Q: The target is a YcfA family protein from Cyanophyceae, possibly a single domain of it: MTKKEKLEKKAKERPQNLTFEEFETLLRQSGWILSRQKGSHRLWCSPNRQLLPIQPRKDGKAKLYQVQQFLNYQEEEKQCL

The starting binder is a nanobody, numbered sequentially rather than by an antibody scheme: QVQLQESGGGLVMTGGSLRLSCAVSGRTSSVEAVAWFRQAPGKEREFVSGMLWNDGSTYSADSVKDRFTISRDKTKNTVYLQMNSLKPEDTAVYYCAAVALDYDSSRGGWQLYFYWGQGTQVTVSS

Predicted starting complex, target first:
Amino acid sequence: MTKKEKLEKKAKERPQNLTFEEFETLLRQSGWILSRQKGSHRLWCSPNRQLLPIQPRKDGKAKLYQVQQFLNYQEEEKQCL
Amino acid sequence: QVQLQESGGGLVMTGGSLRLSCAVSGRTSSVEAVAWFRQAPGKEREFVSGMLWNDGSTYSADSVKDRFTISRDKTKNTVYLQMNSLKPEDTAVYYCAAVALDYDSSRGGWQLYFYWGQGTQVTVSS
């Protein structure tokens, strides 16, 4: 399994265990580009022009609703193919 | 609107080096970030290295971070990817991409848009 596939599986099945660093790695491996940052807020842009502002939880984990927003965008992009 | 043109690809032996260029033209002042991606035959396009335009901070994939360096020349509106210690698994078409502000009349405002170059082939032979 590729790093992207491992992280996608973790994001879908055990999102509470996904670190913010792992989440950003998944975004990069999915073709998203970090476009802006301000403080802890980081704005990611997809090739299909979706925007996702994210920031870490205090414990360094990804925020569950932001992971779900990402997964929803990725599913929409697949359906448009 | 932003246009991107890659150059500098070619054939190189394992352990060798190449420097890719991405010429950025059009509304270059609206660029927020530039990144390099690559796609090997039969594989998905993958992130290589990126740069935030305003502060120059950079990020690279773990597989290349100690071998590849992204940089730019503001006077030429050109972004570079210096690739050292090349391996056969680095063989791919390399694309530069940019995120820039552009006006979207259908939405009535400025939006972030993703632009792609046409790609340049890098082949690393053993």
């Amino acid at each position: 399994m590729t790093k992207k596939e491992k992280l996608e599986k973790k994001a879908k099945e055990r999102p509470q265990n996904l670190t913010f660093e792992e989440f950003e790695t998944l975004l990069r491996q999915s073709g998203w580009i970090l476009s802006r940052q301000k403080g802890s807020h980081r704005l990611w842009c997809s090739p299909n022009r979706q925007l996702l502002p994210i920031q870490p939880r205090k414990d360094g984990k990804a925020k569950l609703y932001q992971v779900q927003q990402f997964l929803n965008y990725q599913e929409e992009e697949k359906q448009c193919l | 609107q932003v246009q991107l043109q890659e150059s500098g690809g070619g054939l190189v032996m394992t352990g060798g080096s190449l420097r890719l260029s991405c010429a950025v033209s059009g509304r270059t002042s609206s660029v927020e970030a530039v990144a390099w991606f690559r796609q090997a035959p039969g594989k998905e396009r993958e992130f290589v290295s990126g740069m935030l335009w305003n502060d120059g901070s950079t990020y690279s994939a773990d597989s290349v971070k100690d071998r590849f360096t992204i940089s730019r020349d503001k006077t030429k509106n050109t972004v570079y990817l210096q690739m050292n210690s090349l391996k056969p698994e680095d063989t791919a078409v390399y694309y530069c991409a940019a995120v820039a502000l552009d006006y979207d009349s259908s939405r009535g405002g400025w939006q972030l848009y993703f632009y792609w170059g046409q790609g340049t082939q890098v082949t690393v032979s053993s």

Where do they meet?

A: The site centers on the target's strand from Ile33 to Gln37, taking in Cys45 to Leu51 and nearby helix residues such as Lys3 and Arg28. All three of the binder's CDR loops contribute, as do framework residues Phe37 and Phe47. Every structure and binding effect described here is inferred by computation, not observed in an experiment.

Q: Trial 1 makes Leu52→Pro + Phe114→Tyr in the starting design. What happens?

A: Predicted affinity falls sharply. In the baseline, CDR2's Leu52 lies along target residues Leu34 to Gln37, and CDR3's Phe114 rests on the target's Ile33, Ser46 and Pro47. The variant has no reliable pose, and this trial cannot separate the two edits.

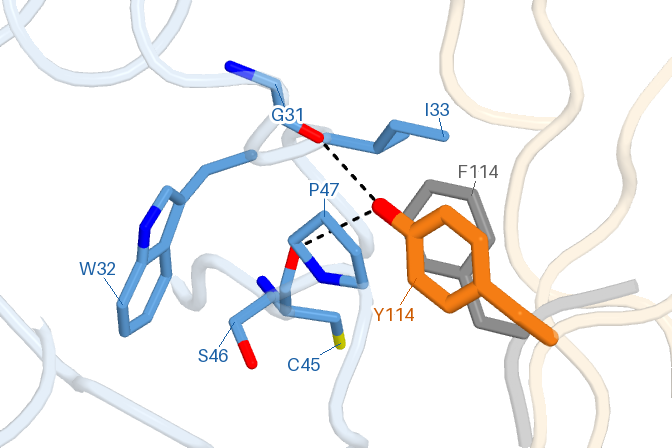
Phe114→Tyr near target Ile33, Ser46 and Pro47, with the old side chain gray, the new one orange and target residues blue. The close-ups each come from a single predicted structure, whose polar contacts are dashed; the text goes by what most predictions agree on, which may be fewer bonds.

Q: What about Leu52→Ala alone?

A: It brings a large predicted loss, with no dependable placement for the binder. Alanine's methyl group is probably too small to cover the stretch of target strand that leucine spans.

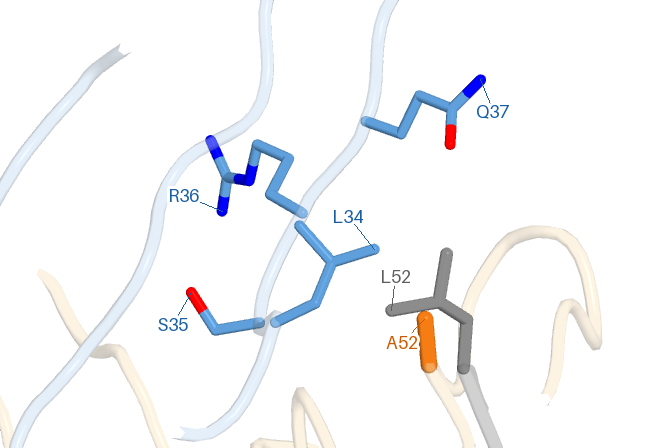
Leu52→Ala beside target Leu34, Ser35, Arg36 and Gln37.

Q: And Leu101→Gln, in CDR3?

A: Predicted affinity is essentially unchanged, so the baseline stays. Either side chain only grazes the target's Arg36, which may explain why a polar replacement matters so little.

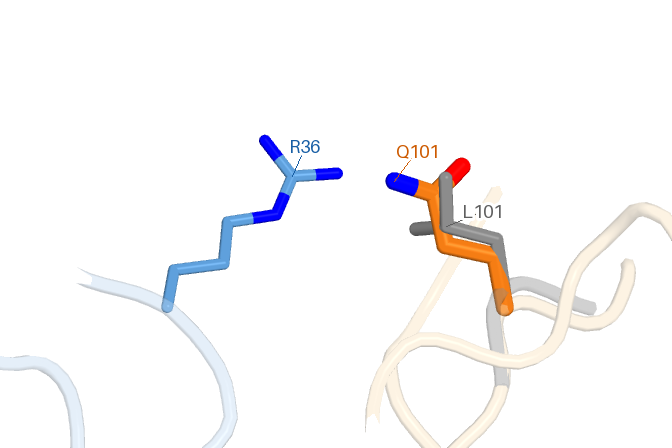
Leu101→Gln near target Arg36.

Q: How does Tyr113→Asp fare, also in CDR3?

A: Predicted affinity rises, and this becomes the baseline. Tyrosine lies against the target's Arg49. Aspartate keeps that contact and adds a salt bridge, so pairing with the arginine's positive charge is the likely benefit.

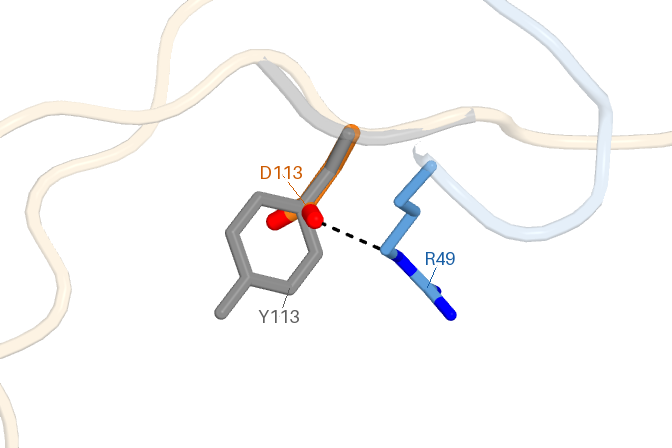
Tyr113→Asp beside target Arg49.

Q: What does Tyr59→Val do in CDR2?

A: It is expected to hurt badly. Tyr59 sits against the target's Arg28 and Leu34 and hydrogen-bonds to the Leu34 backbone. The variant yields no trustworthy pose, plausibly because valine has neither the reach nor the hydroxyl for those contacts.

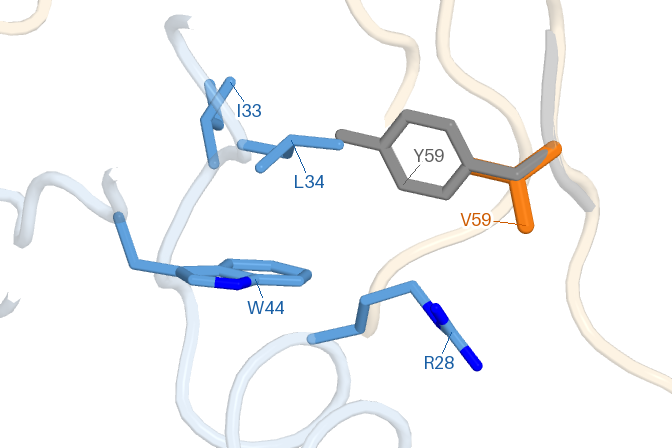
Tyr59→Val, laid onto the earlier design's pose, near target Arg28, Leu34 and Trp44.

Q: What follows from Leu52→Pro + Asp113→Tyr?

A: A steep predicted loss, with the binding pose left uncertain. The pair replaces the leucine on the target's strand and removes the charge that pairs with its Arg49. Proline covers less surface and constrains the backbone, and both variants carrying it fare poorly, though neither tests it alone.

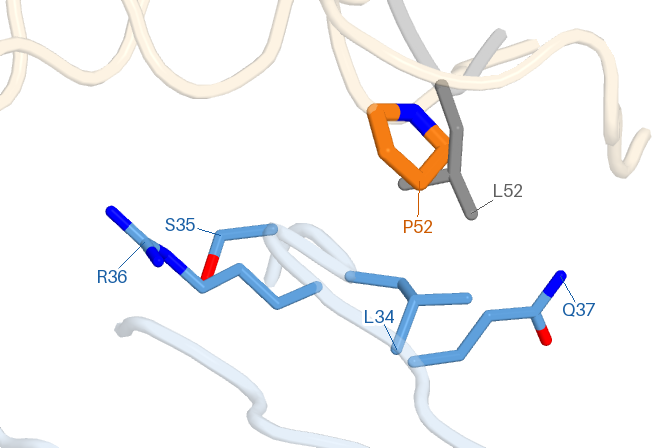
Leu52→Pro beside target residues Leu34 to Gln37.

Q: And Asn54→Ser + Asp113→Tyr?

A: Predicted affinity decreases, so the baseline holds. Position 54, in CDR2, makes no lasting target contact with either residue. Tyr113 touches and hydrogen-bonds to the target's Arg49, but the salt bridge is gone. That fits trial 4's preference for aspartate, although serine may contribute too.

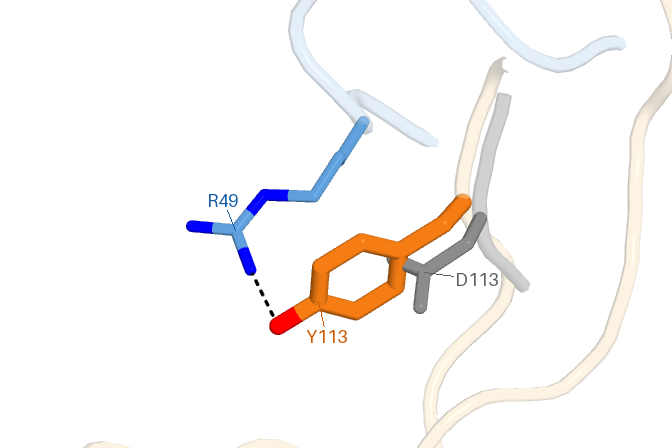
Asp113→Tyr beside target Arg49.

Q: How about Leu52→Ile + Phe114→Tyr?

A: The pair gives a predicted gain and is carried forward. Ile52 touches the target's Leu34, Ser35 and Gln37, as leucine does in this baseline, and also reaches Arg36. Tyr114 keeps the ring against target Ile33, Ser46 and Pro47, loses contact with Cys45, and adds a hydrogen bond to the Gly31 backbone. Elsewhere, the binder's Asp62 loses its salt bridge to target Lys3 and sits near the like-charged Glu21.

Neither edit can take the credit alone. Tyr114 is evidently acceptable here, however, which points toward proline as the trouble in trial 1.

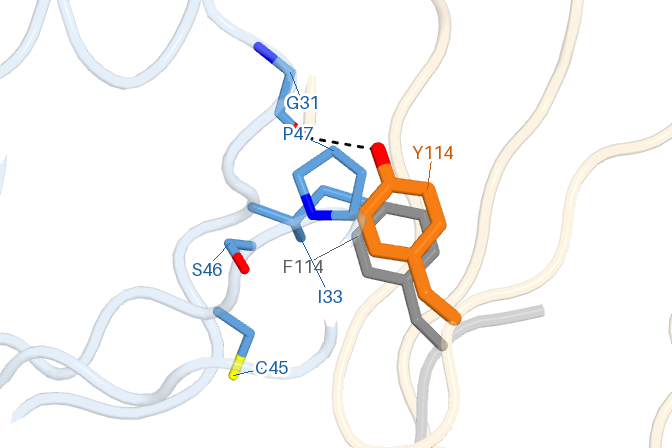
Phe114→Tyr among target Gly31, Ile33, Ser46 and Pro47.

Q: What is the effect of Glu32→Tyr, in CDR1?

A: Predicted affinity drops steeply. Glu32 forms a salt bridge with the target's Arg36, which neutral, bulky tyrosine cannot reproduce. No convincing pose emerges, suggesting that this charge pair helps hold the binder in place.

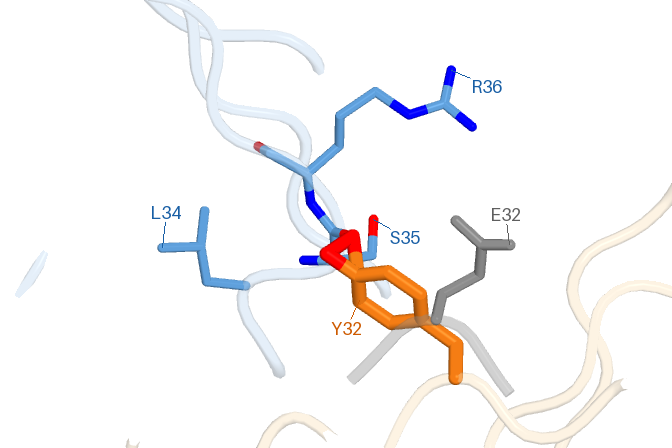
Glu32→Tyr near target Leu34, Ser35 and Arg36.

Q: And its neighbor, with Ala33→Gly?

A: This is expected to help, and Gly33 joins the baseline. Alanine presses on the target's Ser35, whereas glycine only brushes target Ile33, Leu34 and Ser35. The binder's Asp62 also regains its salt bridge with target Lys3 and no longer lies close to Glu21. Removing the methyl may let the binder settle differently, but the local contacts alone do not explain the result.

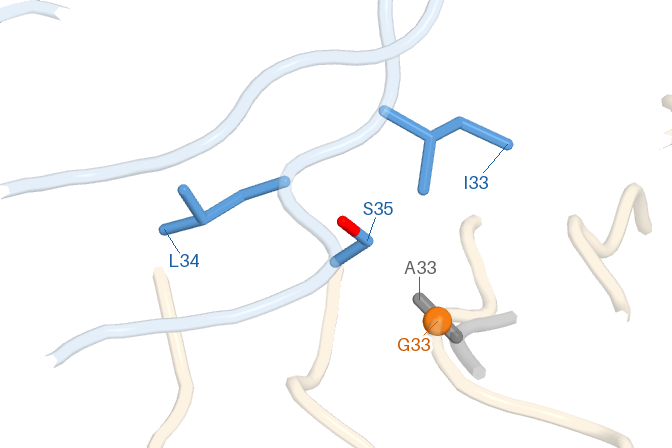
Ala33→Gly beside target Ile33, Leu34 and Ser35.

Q: What comes of Tyr114→Ile?

A: The predicted loss is large. Isoleucine still touches the target's Ile33 and Pro47, but the Ser46 contact and the hydrogen bond to Gly31 disappear. The binder's Ile52 also loses touch with target Arg36. A branched side chain seems a poor substitute for a broad, flat ring.

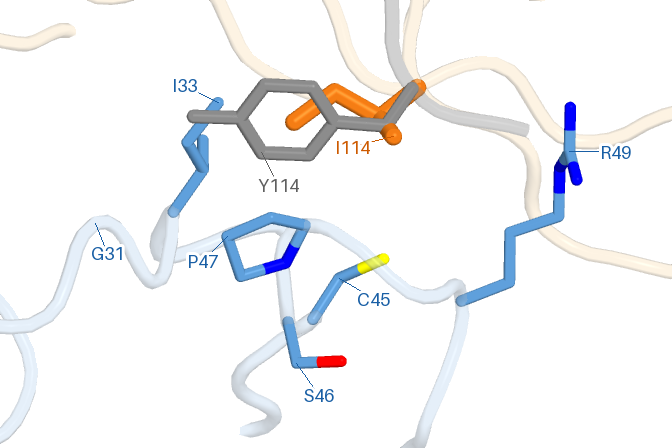
Tyr114→Ile near target Gly31, Ile33, Ser46 and Pro47.

Q: Does Tyr114→Asn behave differently?

A: Predicted affinity again falls far, this time without a credible pose. Asparagine can form hydrogen bonds, but it is probably too short and polar to cover the target's Ile33 and Pro47 while reaching Gly31.

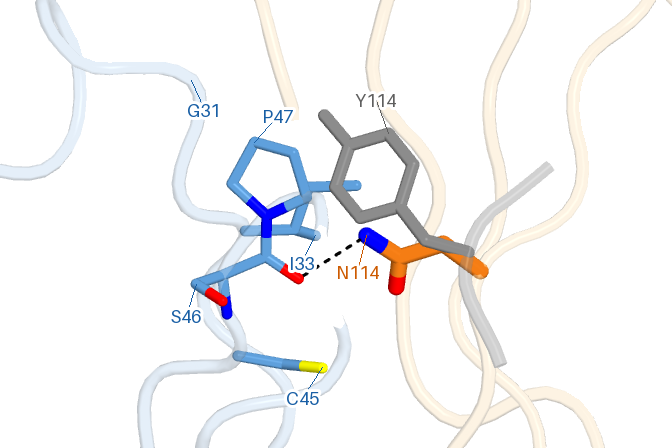
Tyr114→Asn near target Gly31, Ile33, Ser46 and Pro47.

Q: What about Ile52→Arg + Val99→Phe?

A: Together they are expected to hurt severely. In the baseline, Ile52 contacts the target's Leu34, Arg36 and Gln37, while CDR3's Val99 nestles against target Ile33, Ser35 and Cys45. The variant has no well-defined pose. Arginine could be repelled by Arg36, and phenylalanine could crowd valine's space, but either or both may be responsible.

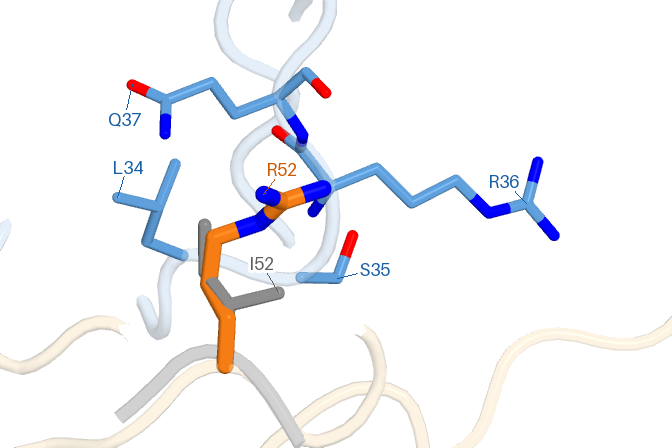
Ile52→Arg, laid onto the earlier design's pose, beside target residues Leu34 to Gln37.

Q: How does Tyr59→Arg turn out?

A: Predicted affinity decreases greatly, and the pose becomes unreliable. Tyr59 here touches the target's Arg28, Leu34 and Trp44, and keeps its bond to the Leu34 backbone. Arginine offers length but no aromatic ring, and would bring positive charge near Arg28. Taken with the valine result, this suggests the site favors tyrosine's combination of ring and hydroxyl.

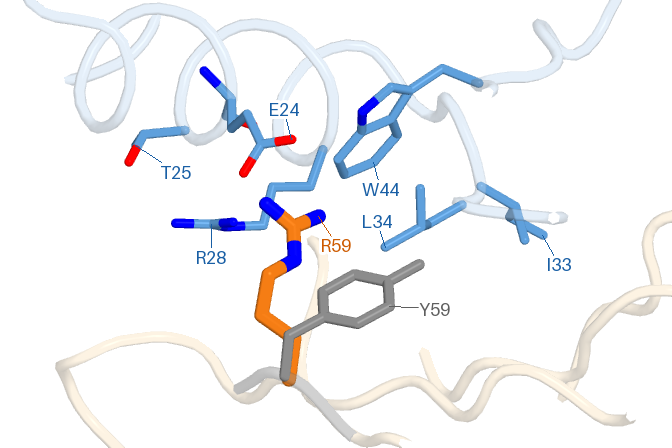
Tyr59→Arg, laid onto the earlier design's pose, near target Arg28, Leu34 and Trp44.

Q: And Tyr114→Leu?

A: A heavy predicted loss results, with no settled pose. Leucine is hydrophobic but lacks both the ring that covers target Ile33, Ser46 and Pro47 and the hydroxyl that reaches Gly31. Since the starting phenylalanine supports a pose without a hydroxyl, the ring looks like the more basic requirement.

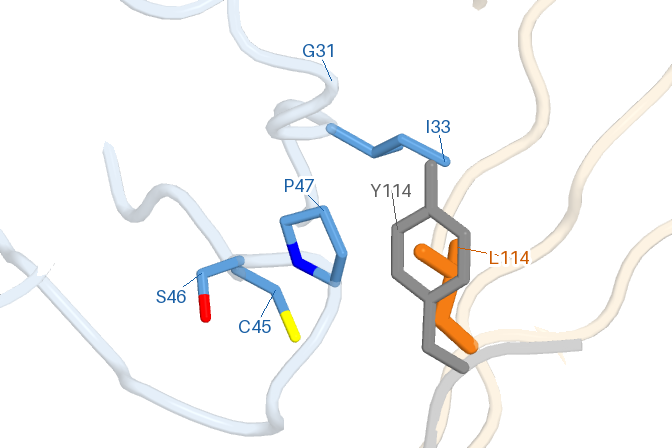
Tyr114→Leu near target Gly31, Ile33, Ser46 and Pro47.

Q: What does Glu32→Asp + Trp110→Leu do?

A: Predicted affinity increases, and both edits enter the baseline. The shorter Asp32 keeps the salt bridge to the target's Arg36, while giving up glutamate's packing against Ser35 and Arg36. In CDR3, Trp110 has no consistent target contact, and Leu110 only skims target Leu51. The binder's Leu101 now rests against Arg36 as well. These small shifts do not reveal which edit is responsible.

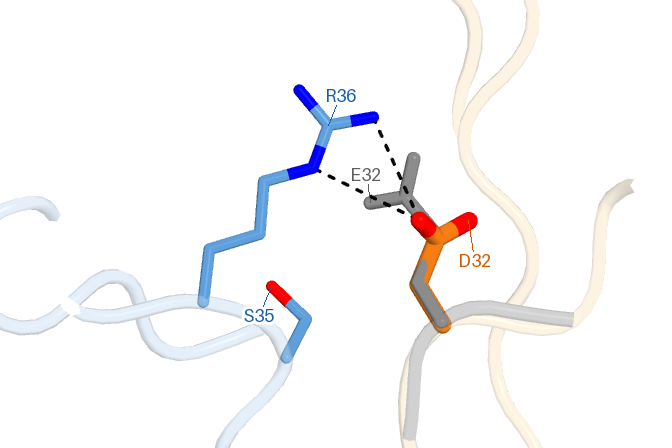
Glu32→Asp beside target Ser35 and Arg36.

Q: How about Ser57→His + Tyr114→Ile?

A: Predicted affinity falls a long way. In CDR2, Ser57 hydrogen-bonds to the target's Gln37, whereas histidine merely leans on it. Ile114 retains only target Pro47 of tyrosine's partners, and the binder's Phe47 loses a backbone hydrogen bond with target Gln29. Tyr114→Ile alone causes a large predicted loss in trial 11, so histidine's share is unclear.

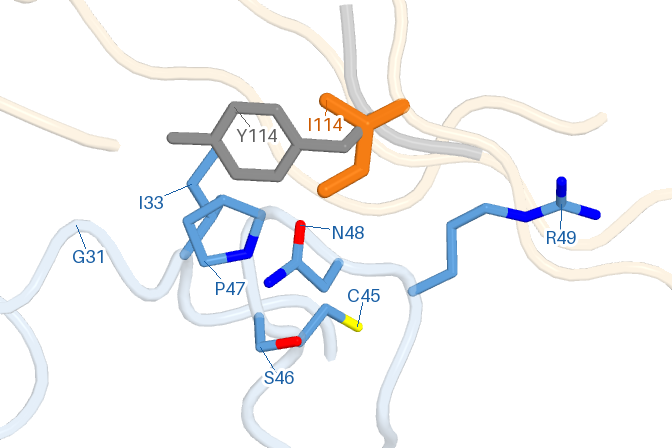
Tyr114→Ile near target Gly31, Ile33, Ser46 and Pro47.

Q: Which design comes out best overall?

A: The baseline from trial 16, which carries Glu32→Asp + Ala33→Gly + Leu52→Ile + Trp110→Leu + Tyr113→Asp + Phe114→Tyr. Its predicted affinity is far above the starting design's, and its interface is modelled with confidence.

Its sequence is: QVQLQESGGGLVMTGGSLRLSCAVSGRTSSVDGVAWFRQAPGKEREFVSGMIWNDGSTYSADSVKDRFTISRDKTKNTVYLQMNSLKPEDTAVYYCAAVALDYDSSRGGLQLDYYWGQGTQVTVSS

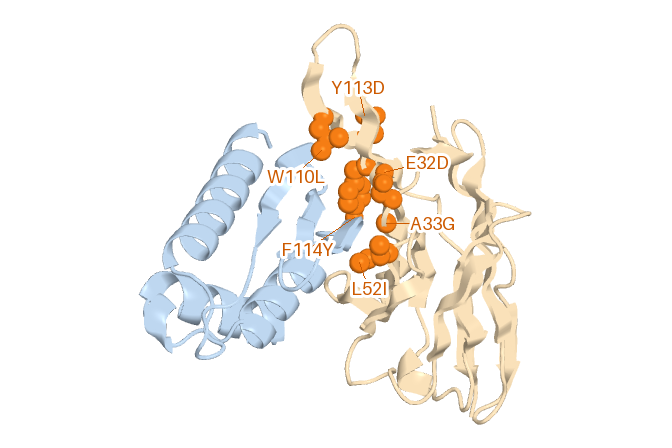
The whole final complex, with the target pale blue, the binder pale orange and side chains that differ from the start as orange spheres.

Q: What does this target want from a binder?

A: The predictions favor acidic side chains facing two target arginines: Asp32 opposite Arg36, where glutamate also serves, and Asp113 opposite Arg49. Between them, the target's strand and neighboring loops favor closely fitted, largely nonpolar partners. Binder position 52 suits isoleucine or leucine along target Leu34 to Gln37. Position 59 suits tyrosine, with its ring on target Arg28, Leu34 and Trp44 and a hydrogen bond to the Leu34 backbone. Position 114 needs an aromatic ring over target Ile33, Ser46 and Pro47, with tyrosine adding a bond to Gly31. At binder position 33, glycine is preferred to alanine.

The binder's Ala35, Phe37, Phe47, Val99 and Leu112 supply further packing, and Asp55 and Ser57 hydrogen-bond to target Gln37, though none of these is tested alone.

The predictions argue against tyrosine in place of either acid, alanine at 52, valine or arginine at 59, and isoleucine, leucine or asparagine at 114. Proline or arginine at 52, phenylalanine at 99 and histidine at 57 also warrant caution, although they appear only in combined edits.